# Shaping a minibinder against a DUF4176 domain-containing protein

Target sequence: MNNKNKNKELLPLGSIVYLQEGTQKLMIIGRGVIFDDEETGKQAFADYMGILYPMGFQTESTIFFQHENIDKVVFVGYSDEEEGRFLEVYEKWTKTLTIPKKEIK

Starting binder sequence: MEKFFRVLQSYRQGINEAVRRDPESAPEIRRRARDVGYRATLDWARGKIDADQVQARFKAFLAEVAASQ

The site on this DUF4176 domain-containing protein combines hydrophobic strand residues, including target Leu19, Leu52 and Ile63, with loops carrying target Thr23, Gln24 and the acidic Glu38, Glu39 and Glu60. The 69-residue binder meets it with two helices. All structures and binding outcomes here are computed rather than measured.

Each variant is compared with the parent sequence, meaning the best design so far. Target residues are labelled as such; all others belong to the binder.

## The second helix and the target's strands

Should Tyr38 to Phe and Trp44 to His go forward together?

Result: No; they are predicted to undermine binding. Phe38 keeps the packing against target Ile63 and Phe64 but loses target Lys102, while His44 keeps target Gln24 and loses target Leu52. Either loss could matter, and the pair does not separate them.

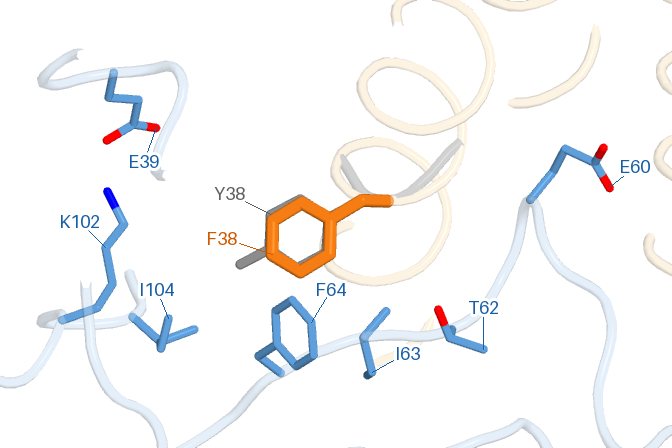
Tyr38 to Phe, with the old side chain gray, the new one orange, and target residues including Ile63, Phe64 and Lys102 blue. Only one of the repeated predictions is pictured each time, with dashes for its possible hydrogen bonds; a bond that most other predictions lack is treated as absent in the text.

Can Arg46 to His be regarded as beneficial?

Result: No, it is predicted to be highly detrimental. Arg46, at the end of the second helix, lies against target Leu19 and hydrogen-bonds to the backbone of target Lys105. A short ring may lack the necessary reach, but the variant has no reliable modelled placement to confirm this.

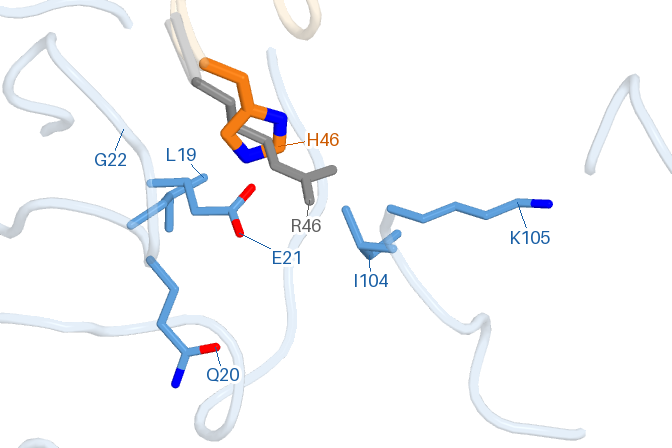
Arg46 to His near target Leu19, Ile104 and Lys105.

Does Tyr38 to Ile help or hurt?

Result: It hurts predicted binding. Ile38 still touches target Phe64 and gains a backbone hydrogen bond with target Glu60, but gives up target Ile63 and Lys102. It seems to surrender the ring's packing without offering a polar side chain in exchange.

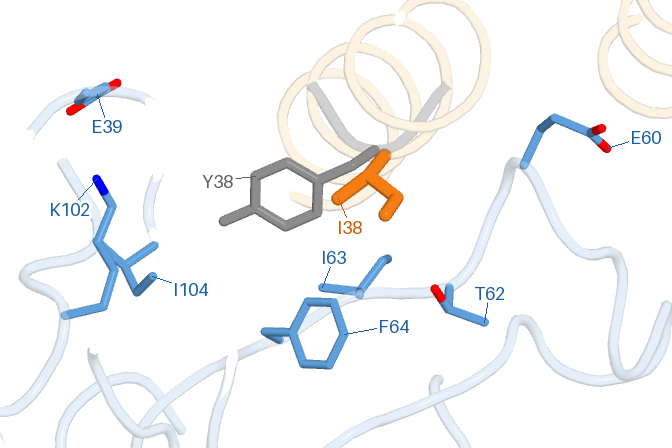
Tyr38 to Ile near target Glu60, Ile63 and Phe64.

Weaker or stronger: the binder with Tyr38 to Gln?

Result: Stronger, by prediction, and Gln38 enters the parent sequence. Ring packing gives way to hydrogen bonds with target Thr62 and the backbone of target Thr59, plus a backbone-to-backbone bond with target Glu60. Isoleucine also makes that last bond, so the other two are the likelier source of the gain.

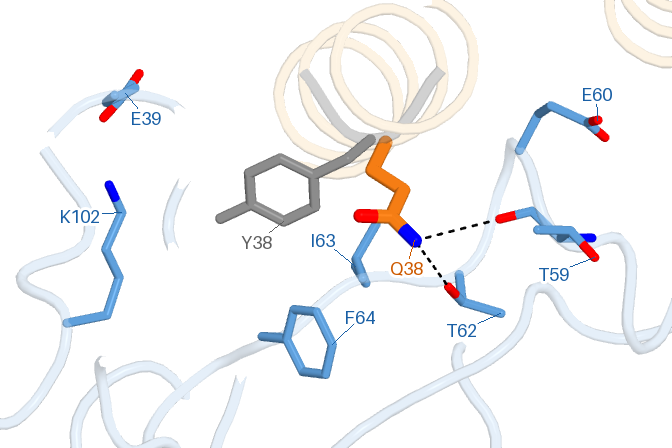
Tyr38 to Gln near target Thr59, Glu60 and Thr62.

## Around target Glu60 and Leu19

What does Tyr11 to Pro do to the interaction?

Result: It greatly loosens the modelled interaction. Tyr11 rests against target Glu60, whereas the proline variant cannot be placed with confidence. Proline lacks the backbone NH that a helix uses for hydrogen bonding, so it probably distorts the first helix.

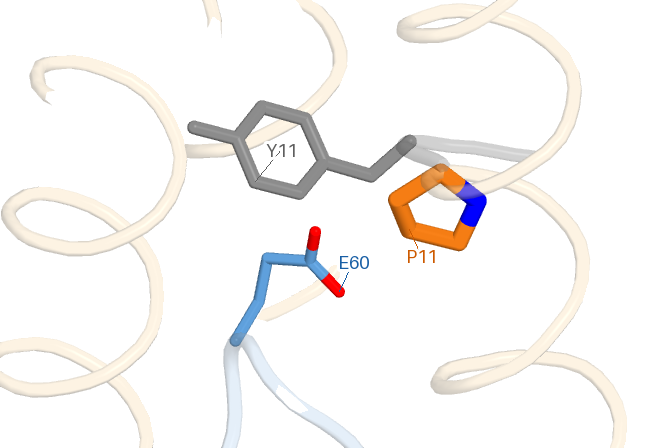
Tyr11 to Pro beside target Glu60.

Were the binder to carry Leu42 to Met, how would it fare?

Result: Likely on par with the parent sequence, which keeps Leu42. Both side chains touch target Ile63 and Ile104. Methionine also reaches target Leu19, while Arg46 loses target Ile104. This hydrophobic patch appears to accept either residue.

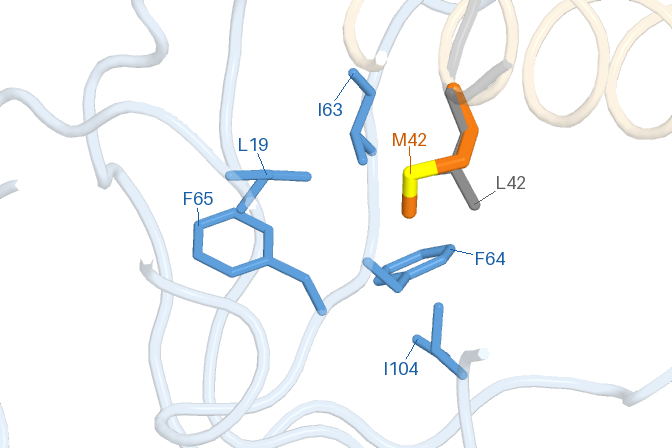
Leu42 to Met among target Leu19, Ile63 and Ile104.

Should Arg46 to Met be adopted?

Result: Optional; predicted binding is about the same, and Arg46 stays. Methionine preserves the contact with target Leu19 but loses target Ile104 and the hydrogen bond to target Lys105. Set beside histidine, this suggests that a long, flexible chain matters more here than charge.

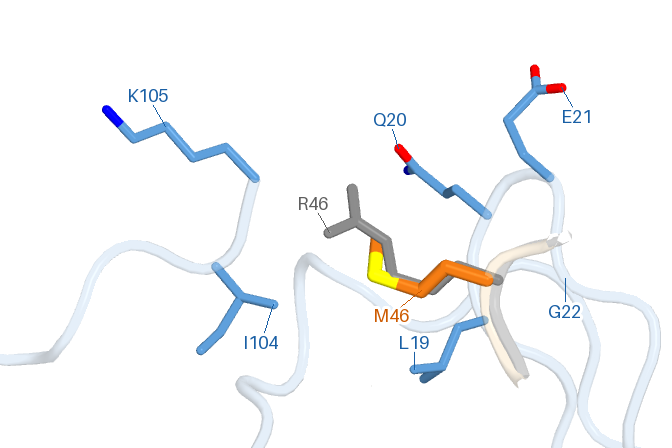
Arg46 to Met near target Leu19, Ile104 and Lys105.

Is Ala33 to Glu beneficial for engaging the target?

Result: No, it is computed to be detrimental. Ala33, on the second helix, only grazes target Glu60. Glutamate presses a like charge against that residue, which gains contact with Gln38 but loses Tyr11 and Ile15. Repulsion plausibly shifts it away from the first helix.

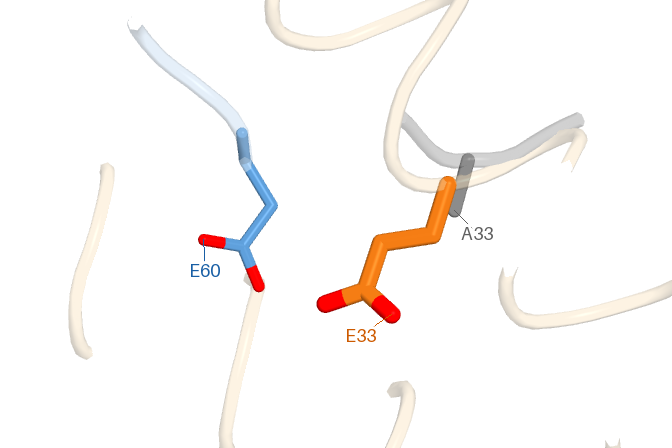
Ala33 to Glu beside target Glu60.

## The second helix and the surrounding loops

Do Trp44 to Asn and Arg46 to Tyr together help or hurt?

Result: They hurt predicted binding badly. Asn44 hydrogen-bonds to target Gln24 but loses tryptophan's packing, including on target Leu52, and the backbone bond to target Thr23. Tyr46 keeps target Leu19 and finds hydrogen bonds to target Asn69 and the backbone of target Ile104. Gln38 also loses its bond to target Thr59. The new bonds apparently fail to compensate, though neither swap can be blamed alone.

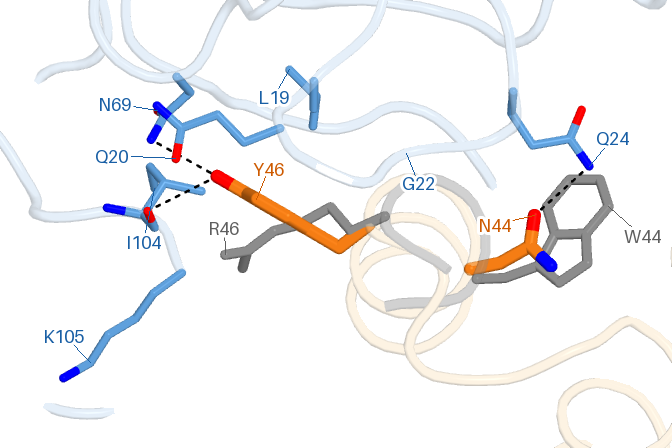
Arg46 to Tyr and Trp44 to Asn near target Leu19, Gln24, Asn69 and Ile104.

Is the binder weaker or stronger with Ala45 to His?

Result: Weaker, as modelled. Ala45 sits against target Gln24, its backbone bonded to that of target Thr23. Histidine adds contacts including target Leu19, Leu26 and Ile63, but Leu42 and Arg46 lose target Ile104, and Arg46 loses target Leu19. The ring seems to gain its place at its neighbours' expense.

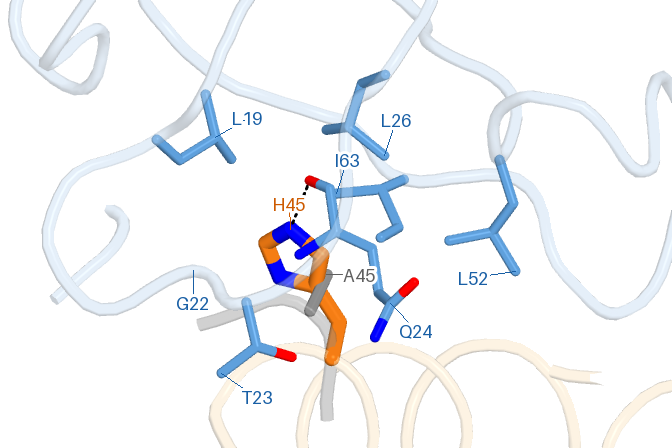
Ala45 to His among target Leu19, Thr23, Gln24 and Leu26.

How does Gly37 to Asn affect the interaction?

Result: It is expected to loosen it sharply. Gly37 just brushes target Glu60, and no dependable arrangement emerges with asparagine. There may be no room for a side chain where the helix passes this loop.

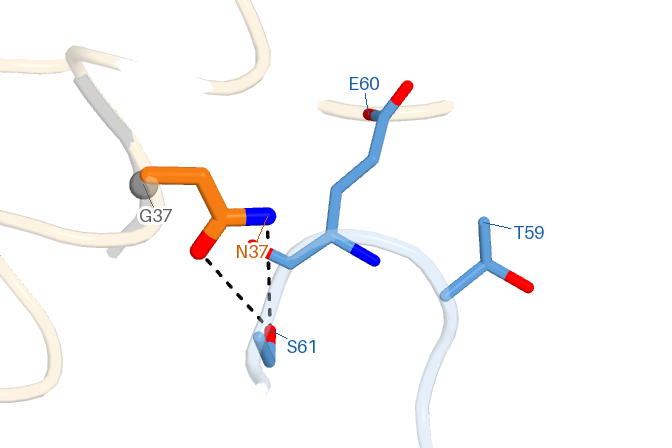
Gly37 to Asn near target Thr59, Glu60 and Ser61.

How would a binder carrying Trp44 to Phe compare with the parent sequence?

Result: Likely better, and Phe44 is carried forward. The smaller ring retains the packing on target Gln24 and Leu52 and the backbone bond to target Thr23. Ala45 gains a backbone bond with target Gln24 and Met1 reaches target Leu52, although Arg46 loses target Ile104. A compact hydrophobic ring may let the helix end settle more snugly.

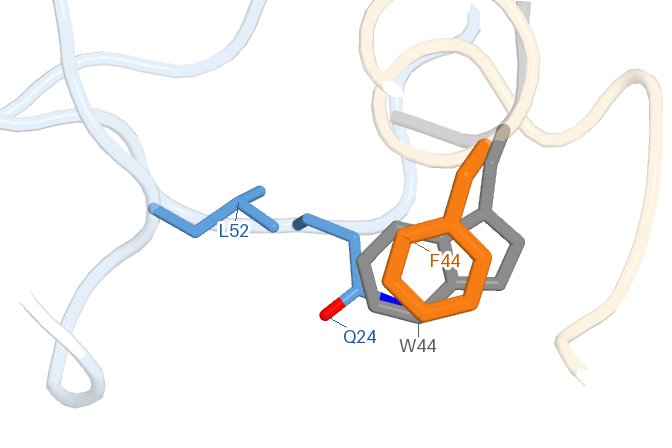
Trp44 to Phe beside target Gln24 and Leu52.

Should Ala45 to Thr go forward?

Result: No; it is predicted to undermine binding severely. Threonine reaches target Leu26 and Ile63, but the backbone bond with target Gln24 disappears and Phe44 leaves target Leu52. Added bulk again seems to disturb the neighbouring fit.

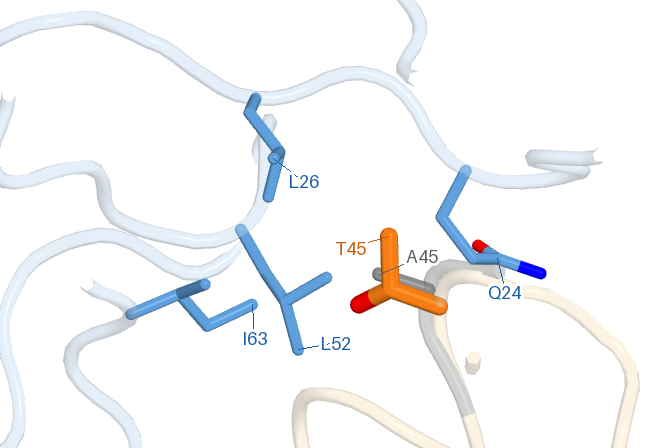
Ala45 to Thr among target Gln24, Leu26, Leu52 and Ile63.

Can Gly47 to Leu be counted as beneficial?

Result: No, it is detrimental in the prediction. Either residue at this loop position only skims target Glu21 and Thr23, but with leucine, Ala45 loses its backbone bond with target Gln24. Glycine may permit a turn that supports that bond.

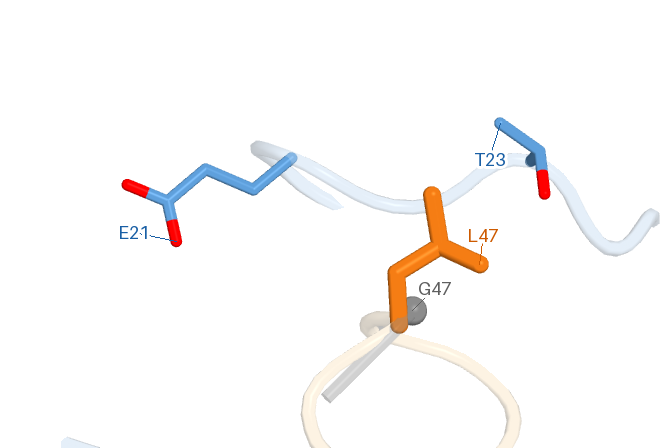
Gly47 to Leu near target Glu21 and Thr23.

Does Ala45 to Gln help or hurt?

Result: It hurts computed binding greatly. The backbone bonds with target Thr23 and Gln24 survive, yet Leu42 comes away from target Ile63. Like histidine and threonine, glutamine costs a neighbour its hydrophobic packing, which suggests that the space suits a small residue.

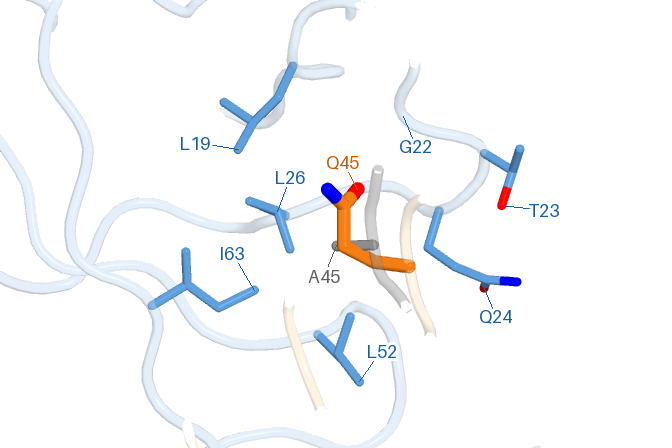
Ala45 to Gln near target Thr23, Gln24 and Ile63.

## The binder's amino-terminal region and both helices

Weaker or stronger: the binder with Tyr11 to Asn?

Result: Predicted to be weaker. Tyrosine's contact with target Glu60 goes, and asparagine finds no lasting partner. Arg12 and Ile15 also stop packing there, so the ring may help hold the target's glutamate against the first helix.

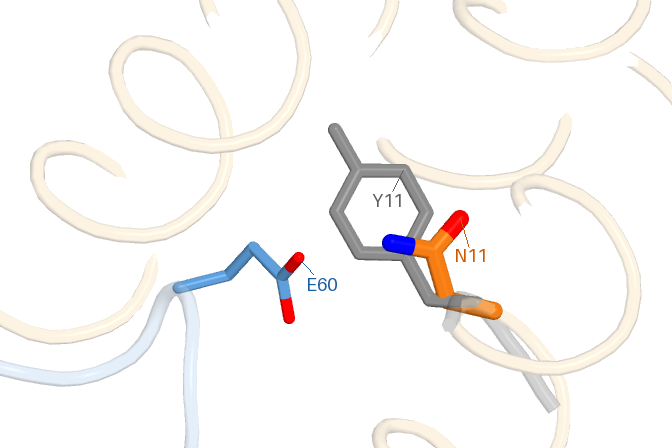
Tyr11 to Asn beside target Glu60.

What does Met1 to Tyr do to the interaction?

Result: It loosens the predicted interaction substantially. The binder's first residue trades target Leu52 for target Pro54. Losing hydrophobic cover may contribute, but the contacts do not explain so large an effect.

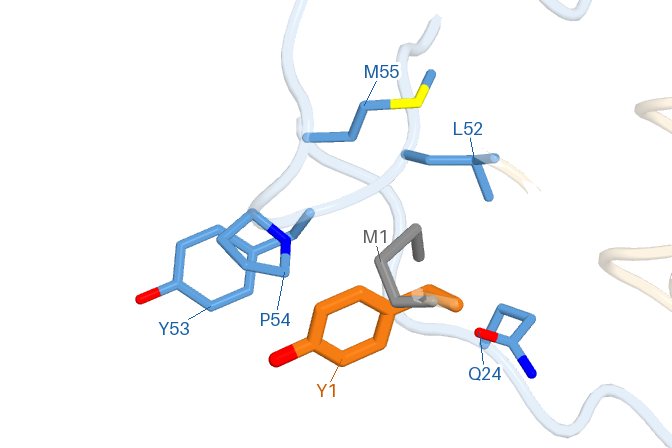
Met1 to Tyr near target Leu52 and Pro54.

Were the binder to carry Arg12 to Lys and Asp35 to Asn, how would it fare?

Result: Likely better than the parent sequence, and both swaps are kept. Lys12 retains the hydrogen bond to target Gln58 and packing on target Glu60, without arginine's salt bridge. Asn35 keeps its contact with target Glu38 and adds a hydrogen bond to it. Removing a negative charge beside an acidic loop is a plausible benefit, but neither swap is tested alone.

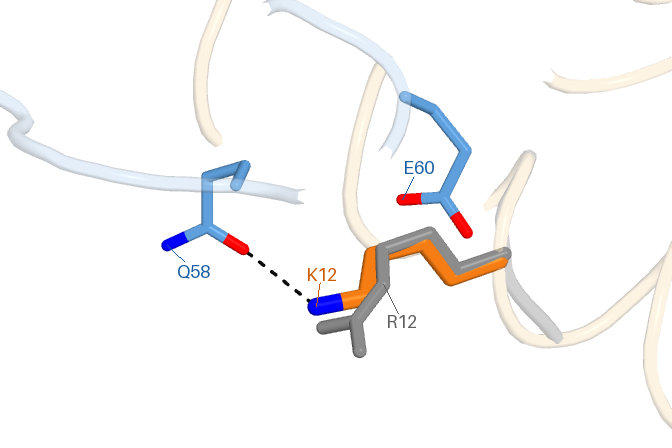
Arg12 to Lys beside target Gln58 and Glu60.

Should Tyr11 to Trp and Phe44 to Val be adopted together?

Result: No; they are expected to weaken binding greatly. Trp11 still touches target Glu60, though Ile15 no longer does. Val44 loses target Leu52 and its backbone bond to target Thr23, and Ala45 loses its backbone bonds with target Thr23 and Gln24. The losses cluster around Val44, but Trp11 may share responsibility.

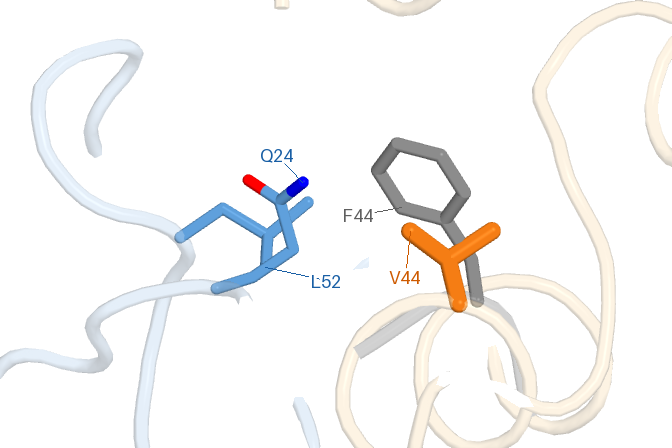
Phe44 to Val beside target Gln24 and Leu52.

## The whole interface

The best design carries Arg12 to Lys, Asp35 to Asn, Tyr38 to Gln and Trp44 to Phe. It is predicted to bind far better than the starting binder, with a confidently modelled interface.

Final binder sequence: MEKFFRVLQSYKQGINEAVRRDPESAPEIRRRARNVGQRATLDFARGKIDADQVQARFKAFLAEVAASQ

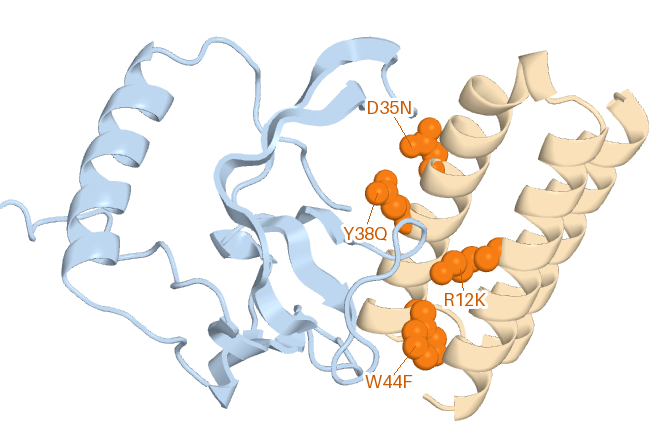
The final complex, with the target pale blue, the binder pale orange and the side chains that differ from the start as orange spheres.

The predictions favor a hydrophobic centre, with Phe4, Thr41, Leu42 and Phe44 covering target Leu52 and Ile63, and Phe5 and Leu8 on target Met55. Position 44 does best with phenylalanine, 42 accepts leucine or methionine, and 1 prefers methionine to tyrosine. Position 46 suits a long, flexible chain against target Leu19.

Along the loops, they favor hydrogen-bonding glutamine at 38, tyrosine at 11 against target Glu60, and Lys12 together with Asn35. Small residues are preferred at Gly37, Gly47 and Ala45, whose backbone pairs with target Thr23 and Gln24. They argue against bulk at those positions, proline in the first helix, added negative charge beside target Glu60, and swaps that uncover target Leu52.